Researcher: The target is a DUF1330 domain-containing protein from Burkholderiaceae: MSAYVVAEVEVKDRAAYESYLPIAAEALKIYGGKFIARGGVAEALEGEPAKPRVVIIEFASAEQARRWHSSPEYAPGLKMRQAAADARLLLVDGL

The starting binder is an antibody Fv: VH: QVKLVQSGAEVKKPGASVKVSCKASGYTFELFNIAWVRQAPGQGLEWIGEIDPEDLETNYAQKFQGRATMTADTSTSTVYMELSSLRSEDTAVYYCARATGLDGVLTVWGQGTTVTVSS VL: DIQMTQSPSSLSASVGDRVTITCQASQDLLRALNWYQQKPGKAPKLLIYYASTLYSGVPSRFSGSGSGTDYTFTISSLQPEDIATYYCQQDYTKRLTFGGGTKVEIK

A model of the two together, with the target as the first chain:
Amino acid sequence: MSAYVVAEVEVKDRAAYESYLPIAAEALKIYGGKFIARGGVAEALEGEPAKPRVVIIEFASAEQARRWHSSPEYAPGLKMRQAAADARLLLVDGL
Amino acid sequence: QVKLVQSGAEVKKPGASVKVSCKASGYTFELFNIAWVRQAPGQGLEWIGEIDPEDLETNYAQKFQGRATMTADTSTSTVYMELSSLRSEDTAVYYCARATGLDGVLTVWGQGTTVTVSS
Amino acid sequence: DIQMTQSPSSLSASVGDRVTITCQASQDLLRALNWYQQKPGKAPKLLIYYASTLYSGVPSRFSGSGSGTDYTFTISSLQPEDIATYYCQQDYTKRLTFGGGTKVEIK
Repeated sequence: MSAYVVAEVEVKDRAAYESYLPIAAEALKIYGGKFIARGGVAEALEGEPAKPRVVIIEFASAEQARRWHSSPEYAPGLKMRQAAADARLLLVDGL
Repeated sequence: QVKLVQSGAEVKKPGASVKVSCKASGYTFELFNIAWVRQAPGQGLEWIGEIDPEDLETNYAQKFQGRATMTADTSTSTVYMELSSLRSEDTAVYYCARATGLDGVLTVWGQGTTVTVSS
Repeated sequence: DIQMTQSPSSLSASVGDRVTITCQASQDLLRALNWYQQKPGKAPKLLIYYASTLYSGVPSRFSGSGSGTDYTFTISSLQPEDIATYYCQQDYTKRLTFGGGTKVEIK
């Protein structure tokens, strides 16, 4: 049963954020994360606007998504992203 | 240090094709897209398209669909842009630039390649 | 494709003047708008992204604002090294488009 990480991102330090991306990509590859949305602007149809860019990443399960997020492979990237961007990450079970 | 180095100037006749290269260094080549932007003499910037080197997906401006072809060679960390059926109005400086795929912000640019189309 | 109308096409100002350039889009960009500086013979350089966020190392005299279809780029106190052409660019869609450019000169 798939699960999804929904990440809302506003980049504050662009150079630092771009340095983070290779670490993020390697960790996603190891834990089987697959992008199913990115590159578009998030438009609020109702309610408060999300952060400007939204990424949706599919994992085989919520457990696998949690393993990715807390992984030693992602840990240095997590620190870099938190310093370079304002972000909110949500984990959502699929059906 | 992230760097994009482009091939040298080209002089072509109308009806020919040109292939410009953009060699990337200082980062993992397949993790970032490469965009192409041109600038005719005295004119503004015009986006041609971009390529994802990992899966070779391309996205072209409507004006260039059918004339522009972008390819990538991961073994040499090089992207190519080929423009066919050249006309005098294709005379321009052609730039490559790195993009993240998150958005269309272009932070690292090549030095530019002058392409001159004349009889 | 999204049309970007940039005004003025050129301007002259004195050192120390406040310079304002506008960019109008054919649709709401939701602040997905970037500003570049290009000096003669050089590749463009990113100054501002997401309408108002300064790129690393860009002097604080440069700023951007706006939302919807209307965006403004400002140089608070023009310096001699700011002679360049400035471009807006939307990245709301994956098919990027640039404004026509504004050439800034010193009187």

Where do they meet?

Modeller: The Fv covers a helical stretch of the target, including R14, E18 and L21, and nearby strands and loops bearing E10, V41 and R53. Binder residues carry HC or LC for heavy or light chain; unprefixed residues are the target's. Numbering is sequential along each chain, not an antibody scheme. Every structure and outcome here is computed, and none is measured.

Researcher: If we swap in LC T53Y, does the binder hold on any differently?

Modeller: Not really; the prediction is about the same, so the parent, our best design so far, stays. In CDR-L2, threonine only grazes V11 and K12. Tyrosine hydrogen-bonds to E10 and lies against E10 and K12, without evident benefit here.

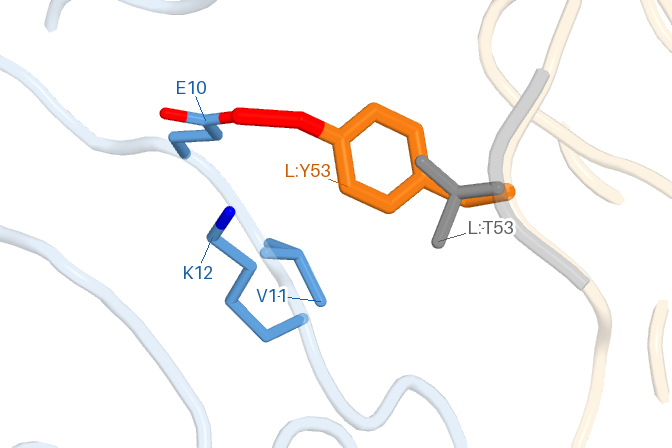
LC T53Y beside E10, V11 and K12, with the old side chain gray, the new one orange and target residues blue. Throughout, dashed lines are the polar contacts of just the one model drawn; the description keeps to bonds found in a majority of the models.

Researcher: Does HC T100F with LC Y50F improve, impair or maintain binding?

Modeller: It likely impairs it. In CDR-H3, HC T100 touches E18 and L21, and phenylalanine adds R14 and Y17. LC F50 keeps the tyrosine's contacts with E10 and P52. However, HC F32 loses P22 and HC T107 stops packing against E18. The added bulk may displace neighbours, but neither mutation is isolated.

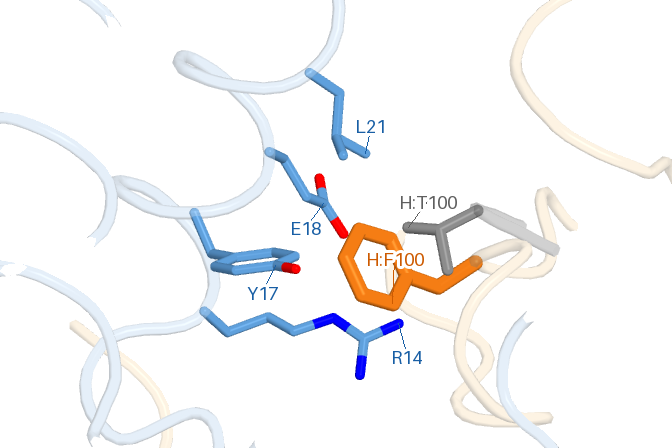
HC T100F with R14, Y17, E18 and L21.

Researcher: Is HC D103W predicted to be the better binder?

Modeller: No, it is predicted far worse. This CDR-H3 aspartate forms a salt bridge with R14 and rests against R53. The mutant has no reliable placement, plausibly because a large neutral ring replaces a negative charge near two arginines.

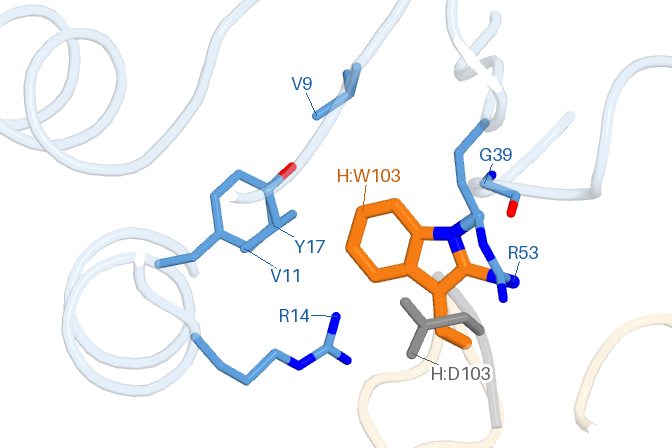
HC D103W with V9, V11, R14, Y17, G39 and R53.

Researcher: Does LC Y49R with LC T53V change the hold?

Modeller: Yes, the predicted hold is far weaker. LC Y49, a framework residue, hydrogen-bonds to the backbone of V11, K12 and R14, while LC T53 makes little contact. The mutant's pose is too uncertain to read. Repulsion between the new arginine and R14 is possible, though the valine may contribute.

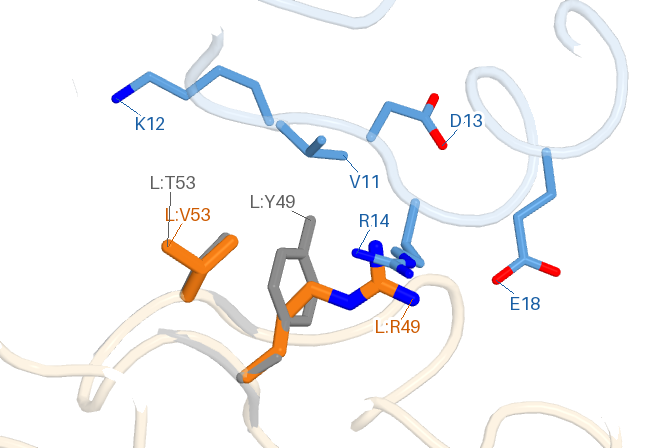
LC Y49R and LC T53V laid onto the parent's pose, near V11, K12, D13 and R14.

Researcher: What is your estimate for LC L30R with LC Y49Q?

Modeller: Binding likely improves, and this mutant becomes the parent. In CDR-L1, LC R30 meets P49, where leucine touches V41 and E43. LC Q49 keeps a hydrogen bond to the V11 backbone and also bonds to R14. Elsewhere, HC D52 gains a salt bridge with R38, and LC Y92 a backbone bond with V41. Neutral glutamine may suit the surroundings of R14 better than arginine, but the credit belongs to the pair.

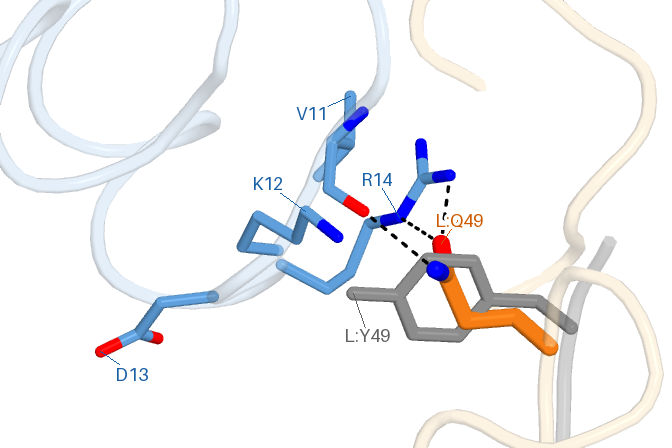
LC Y49Q with V11, K12, D13 and R14.

Researcher: Is LC Y92V predicted to bind better?

Modeller: No, it is predicted comparable, and tyrosine stays. Both residues at this CDR-L3 position touch V41 and bond to it backbone to backbone, which suggests the ring is dispensable.

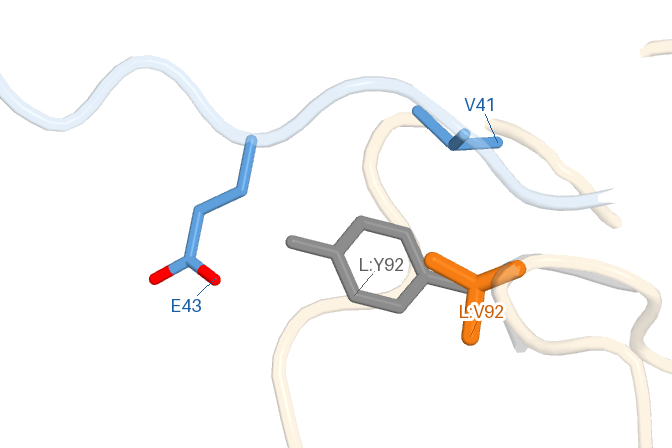
LC Y92V with V41 and E43.

Researcher: With HC L102Y, does the binder hold on differently?

Modeller: Yes, it is expected to lose some hold. This CDR-H3 leucine sits against V9, Y17 and R53. Tyrosine keeps Y17 but trades the others for L21, F35 and R38. The bonds from HC D52 and LC K94 to R38 disappear, as does the one from LC Y92 to V41. The larger ring may not fit where leucine does.

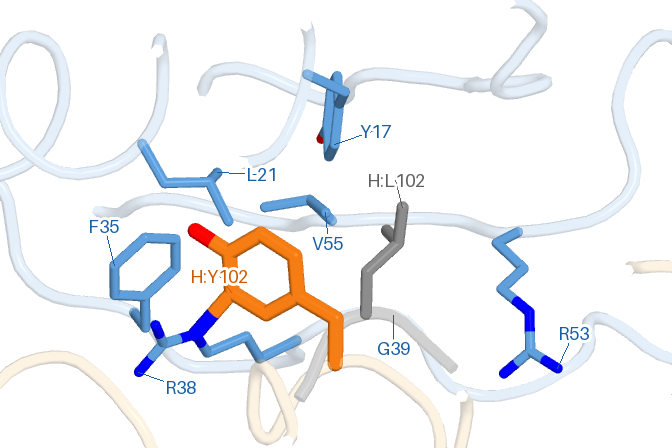
HC L102Y with Y17, L21, F35, R38 and R53.

Researcher: Would HC T100S with LC D91L improve, impair or maintain binding?

Modeller: It likely impairs it. Serine exchanges packing against E18 and L21 for a hydrogen bond to R14. In CDR-L3, LC L91 keeps the backbone bond to R53 but loses the salt bridge. That lost charge is a plausible cause, although the two mutations cannot be separated.

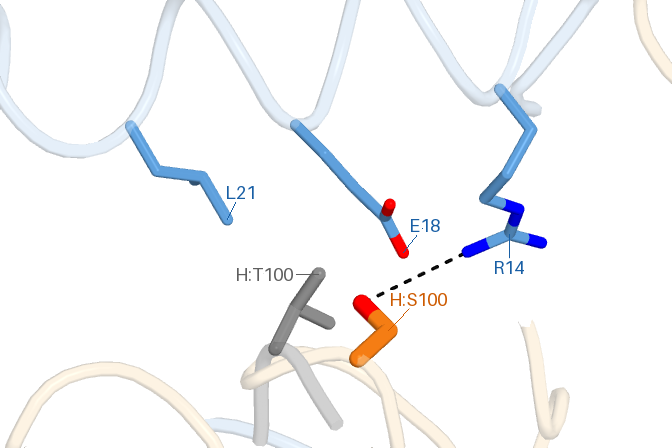
HC T100S with R14, E18 and L21.

Researcher: Is LC S56R the better binder in the predictions?

Modeller: No, they put it level with the parent, which stays. The CDR-L2 serine only brushes D13 and A15. Arginine forms a salt bridge with D13 and leans on A15, but ordering a flexible side chain may offset the gain.

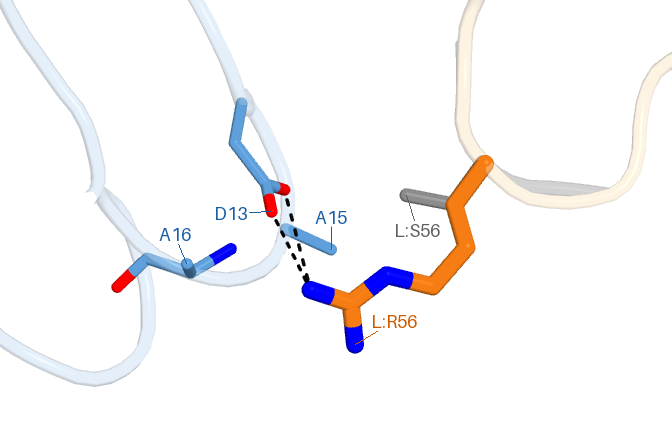
LC S56R with D13, A15 and A16.

Researcher: If we put LC T53Y into the current parent, does the hold change?

Modeller: Yes, it is predicted to hold on better, and the mutation is carried forward. Threonine touches K12, while tyrosine again adds packing and a hydrogen bond with E10. LC Q49 also settles against R14. The same mutation is neutral in the starting design, so its value seems to depend on the background, perhaps on nearby LC Q49.

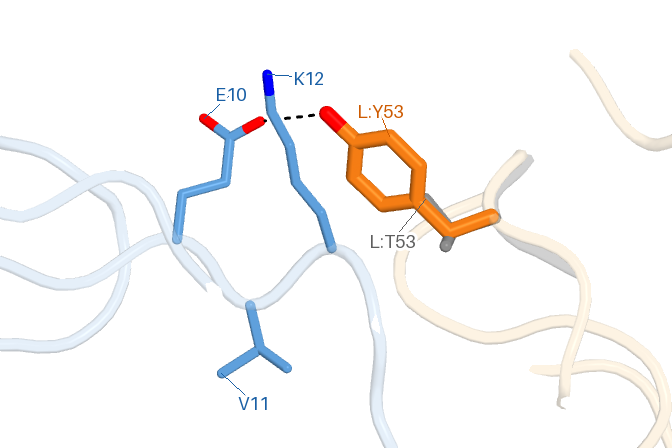
LC T53Y with E10, V11 and K12.

Researcher: What is your estimate for HC G101K?

Modeller: It likely improves binding, and becomes the parent. The CDR-H3 glycine hardly reaches R38 and G39, whereas lysine lies against R38 despite their like charges. HC D103 gains a salt bridge with R53, while HC D52 loses its bridge with R38 and LC Y92 its bond with V41. The new bridge may outweigh these costs, but the contacts do not fully explain the result.

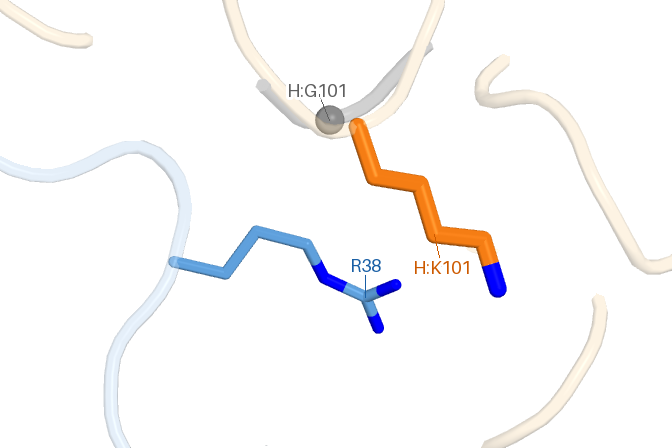
HC G101K with R38.

Researcher: Is HC K101R with HC T107A predicted to be better?

Modeller: No, predicted worse. Arginine stays against R38 and adds a backbone bond with G39, while alanine gives up threonine's hydrogen bond to E18 and most of its packing. HC D52 and LC Y92 regain their bonds, but HC D103 loses its bridge with R53. Either mutation could be responsible.

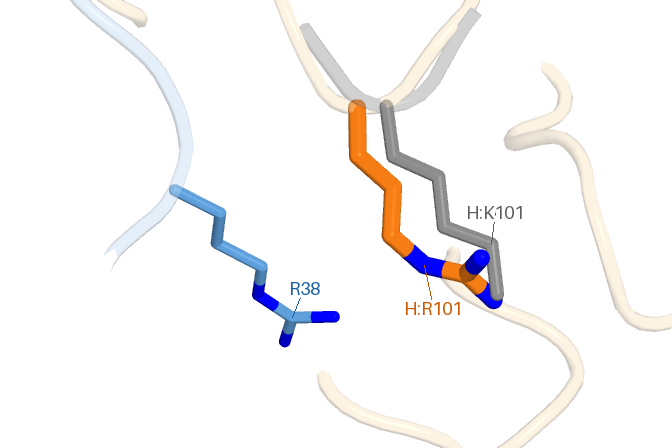
HC K101R with R38.

Researcher: Does swapping in HC D103V alter the hold?

Modeller: Yes, the modelled hold is far weaker. Aspartate now bridges both R14 and R53, and with valine no dependable pose emerges. Since small and large hydrophobic residues both fare badly, the charge probably matters.

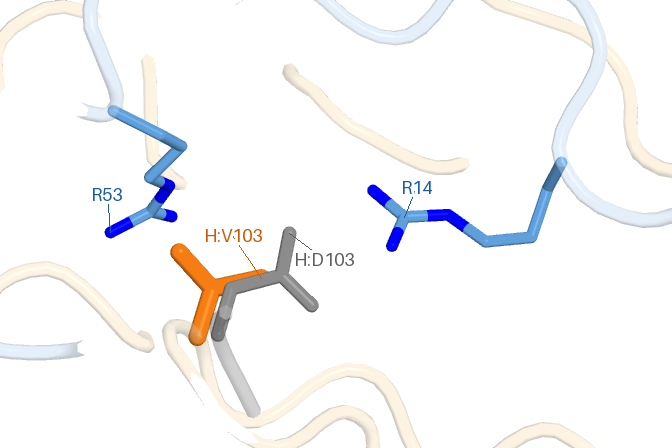
HC D103V laid onto the parent's pose, near R14 and R53.

Researcher: Does LC D91Q improve, impair or maintain binding?

Modeller: It likely impairs it severely. Aspartate holds R53 through a salt bridge and a backbone hydrogen bond, and the mutant cannot be placed with confidence. Glutamine is polar but neutral, so polarity alone seems insufficient. A need for charge also fits the mutant containing LC D91L.

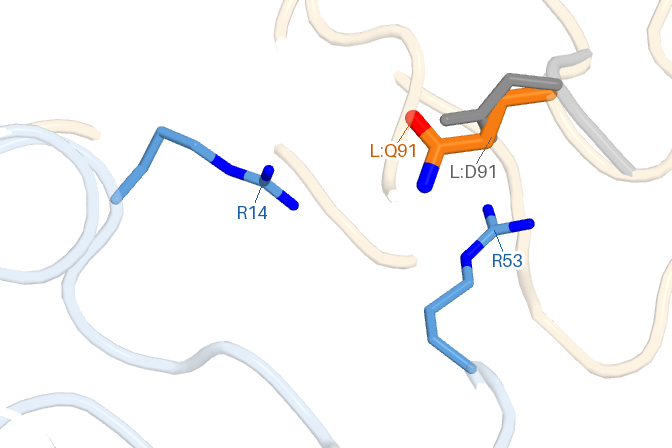
LC D91Q laid onto the parent's pose, near R14 and R53.

Researcher: Is LC Y55F predicted to bind better?

Modeller: No, predicted comparable, so tyrosine stays. Either ring at this CDR-L2 position rests on R14 and A15, suggesting the hydroxyl adds little.

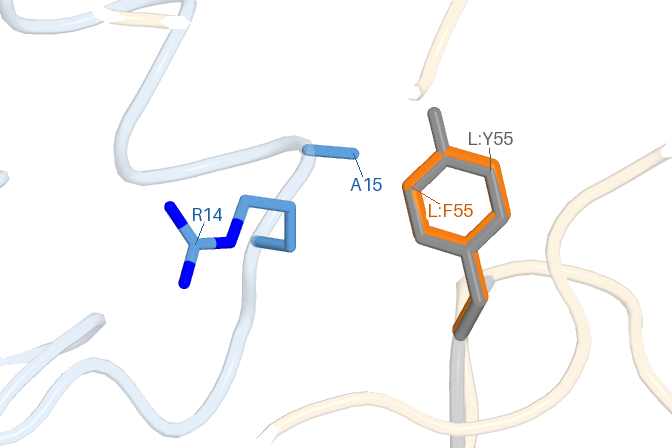
LC Y55F with R14 and A15.

Researcher: With HC K101W, does the binder hold on any differently?

Modeller: Yes, it is predicted to hold less well. Tryptophan keeps lysine's contact with R38 and adds F35 and V55, and HC D52 regains its bridge. But HC D103 loses its bridge with R53. Of the residues tried here, only lysine comes with that bridge, which may explain its advantage.

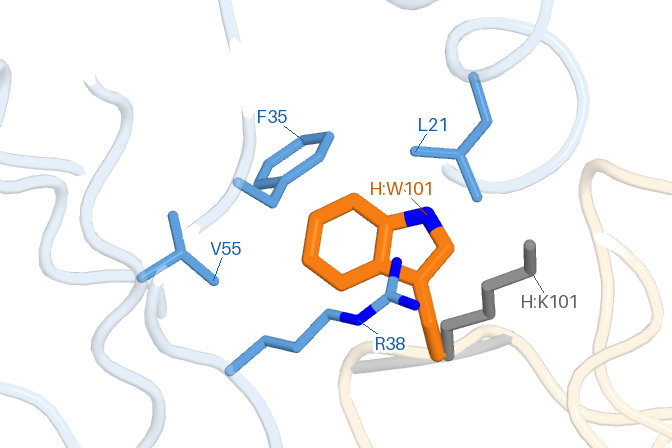
HC K101W with L21, F35, R38 and V55.

Researcher: Which design is best overall?

Modeller: The one carrying LC L30R, LC Y49Q, LC T53Y and HC G101K, predicted to bind far better than the start: VH: QVKLVQSGAEVKKPGASVKVSCKASGYTFELFNIAWVRQAPGQGLEWIGEIDPEDLETNYAQKFQGRATMTADTSTSTVYMELSSLRSEDTAVYYCARATKLDGVLTVWGQGTTVTVSS VL: DIQMTQSPSSLSASVGDRVTITCQASQDLRRALNWYQQKPGKAPKLLIQYASYLYSGVPSRFSGSGSGTDYTFTISSLQPEDIATYYCQQDYTKRLTFGGGTKVEIK

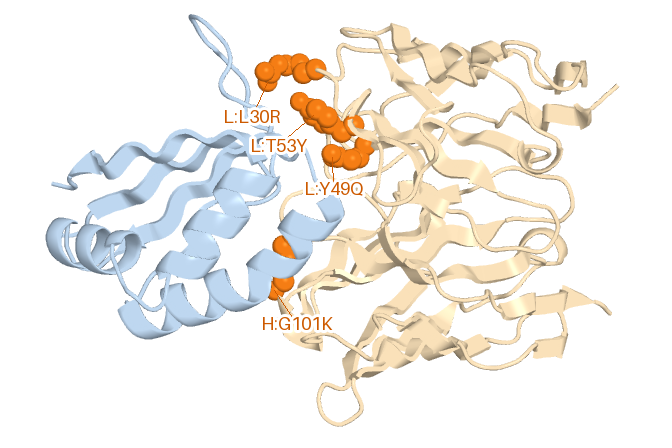
The final complex, with the target pale blue, the binder pale orange and side chains that differ from the start as orange spheres.

Researcher: What does this target want from a binder?

Modeller: Above all, the predictions favor aspartates at HC 103, facing R14 and R53, and at LC 91, facing R53. Around them they favor lysine at HC 101 and leucine at HC 102. Threonines at HC 100 and HC 107 appear to suit E18, though that evidence comes from paired mutations. LC R30 and LC Q49 are favored together, and with them LC Y53 reaching E10. LC 55, LC 56 and LC 92 tolerate the substitutions tried.

The predictions argue against neutralizing either aspartate, pairing LC R49 with LC V53, or putting aromatic rings at HC 100 to HC 103, even where they touch more of the target.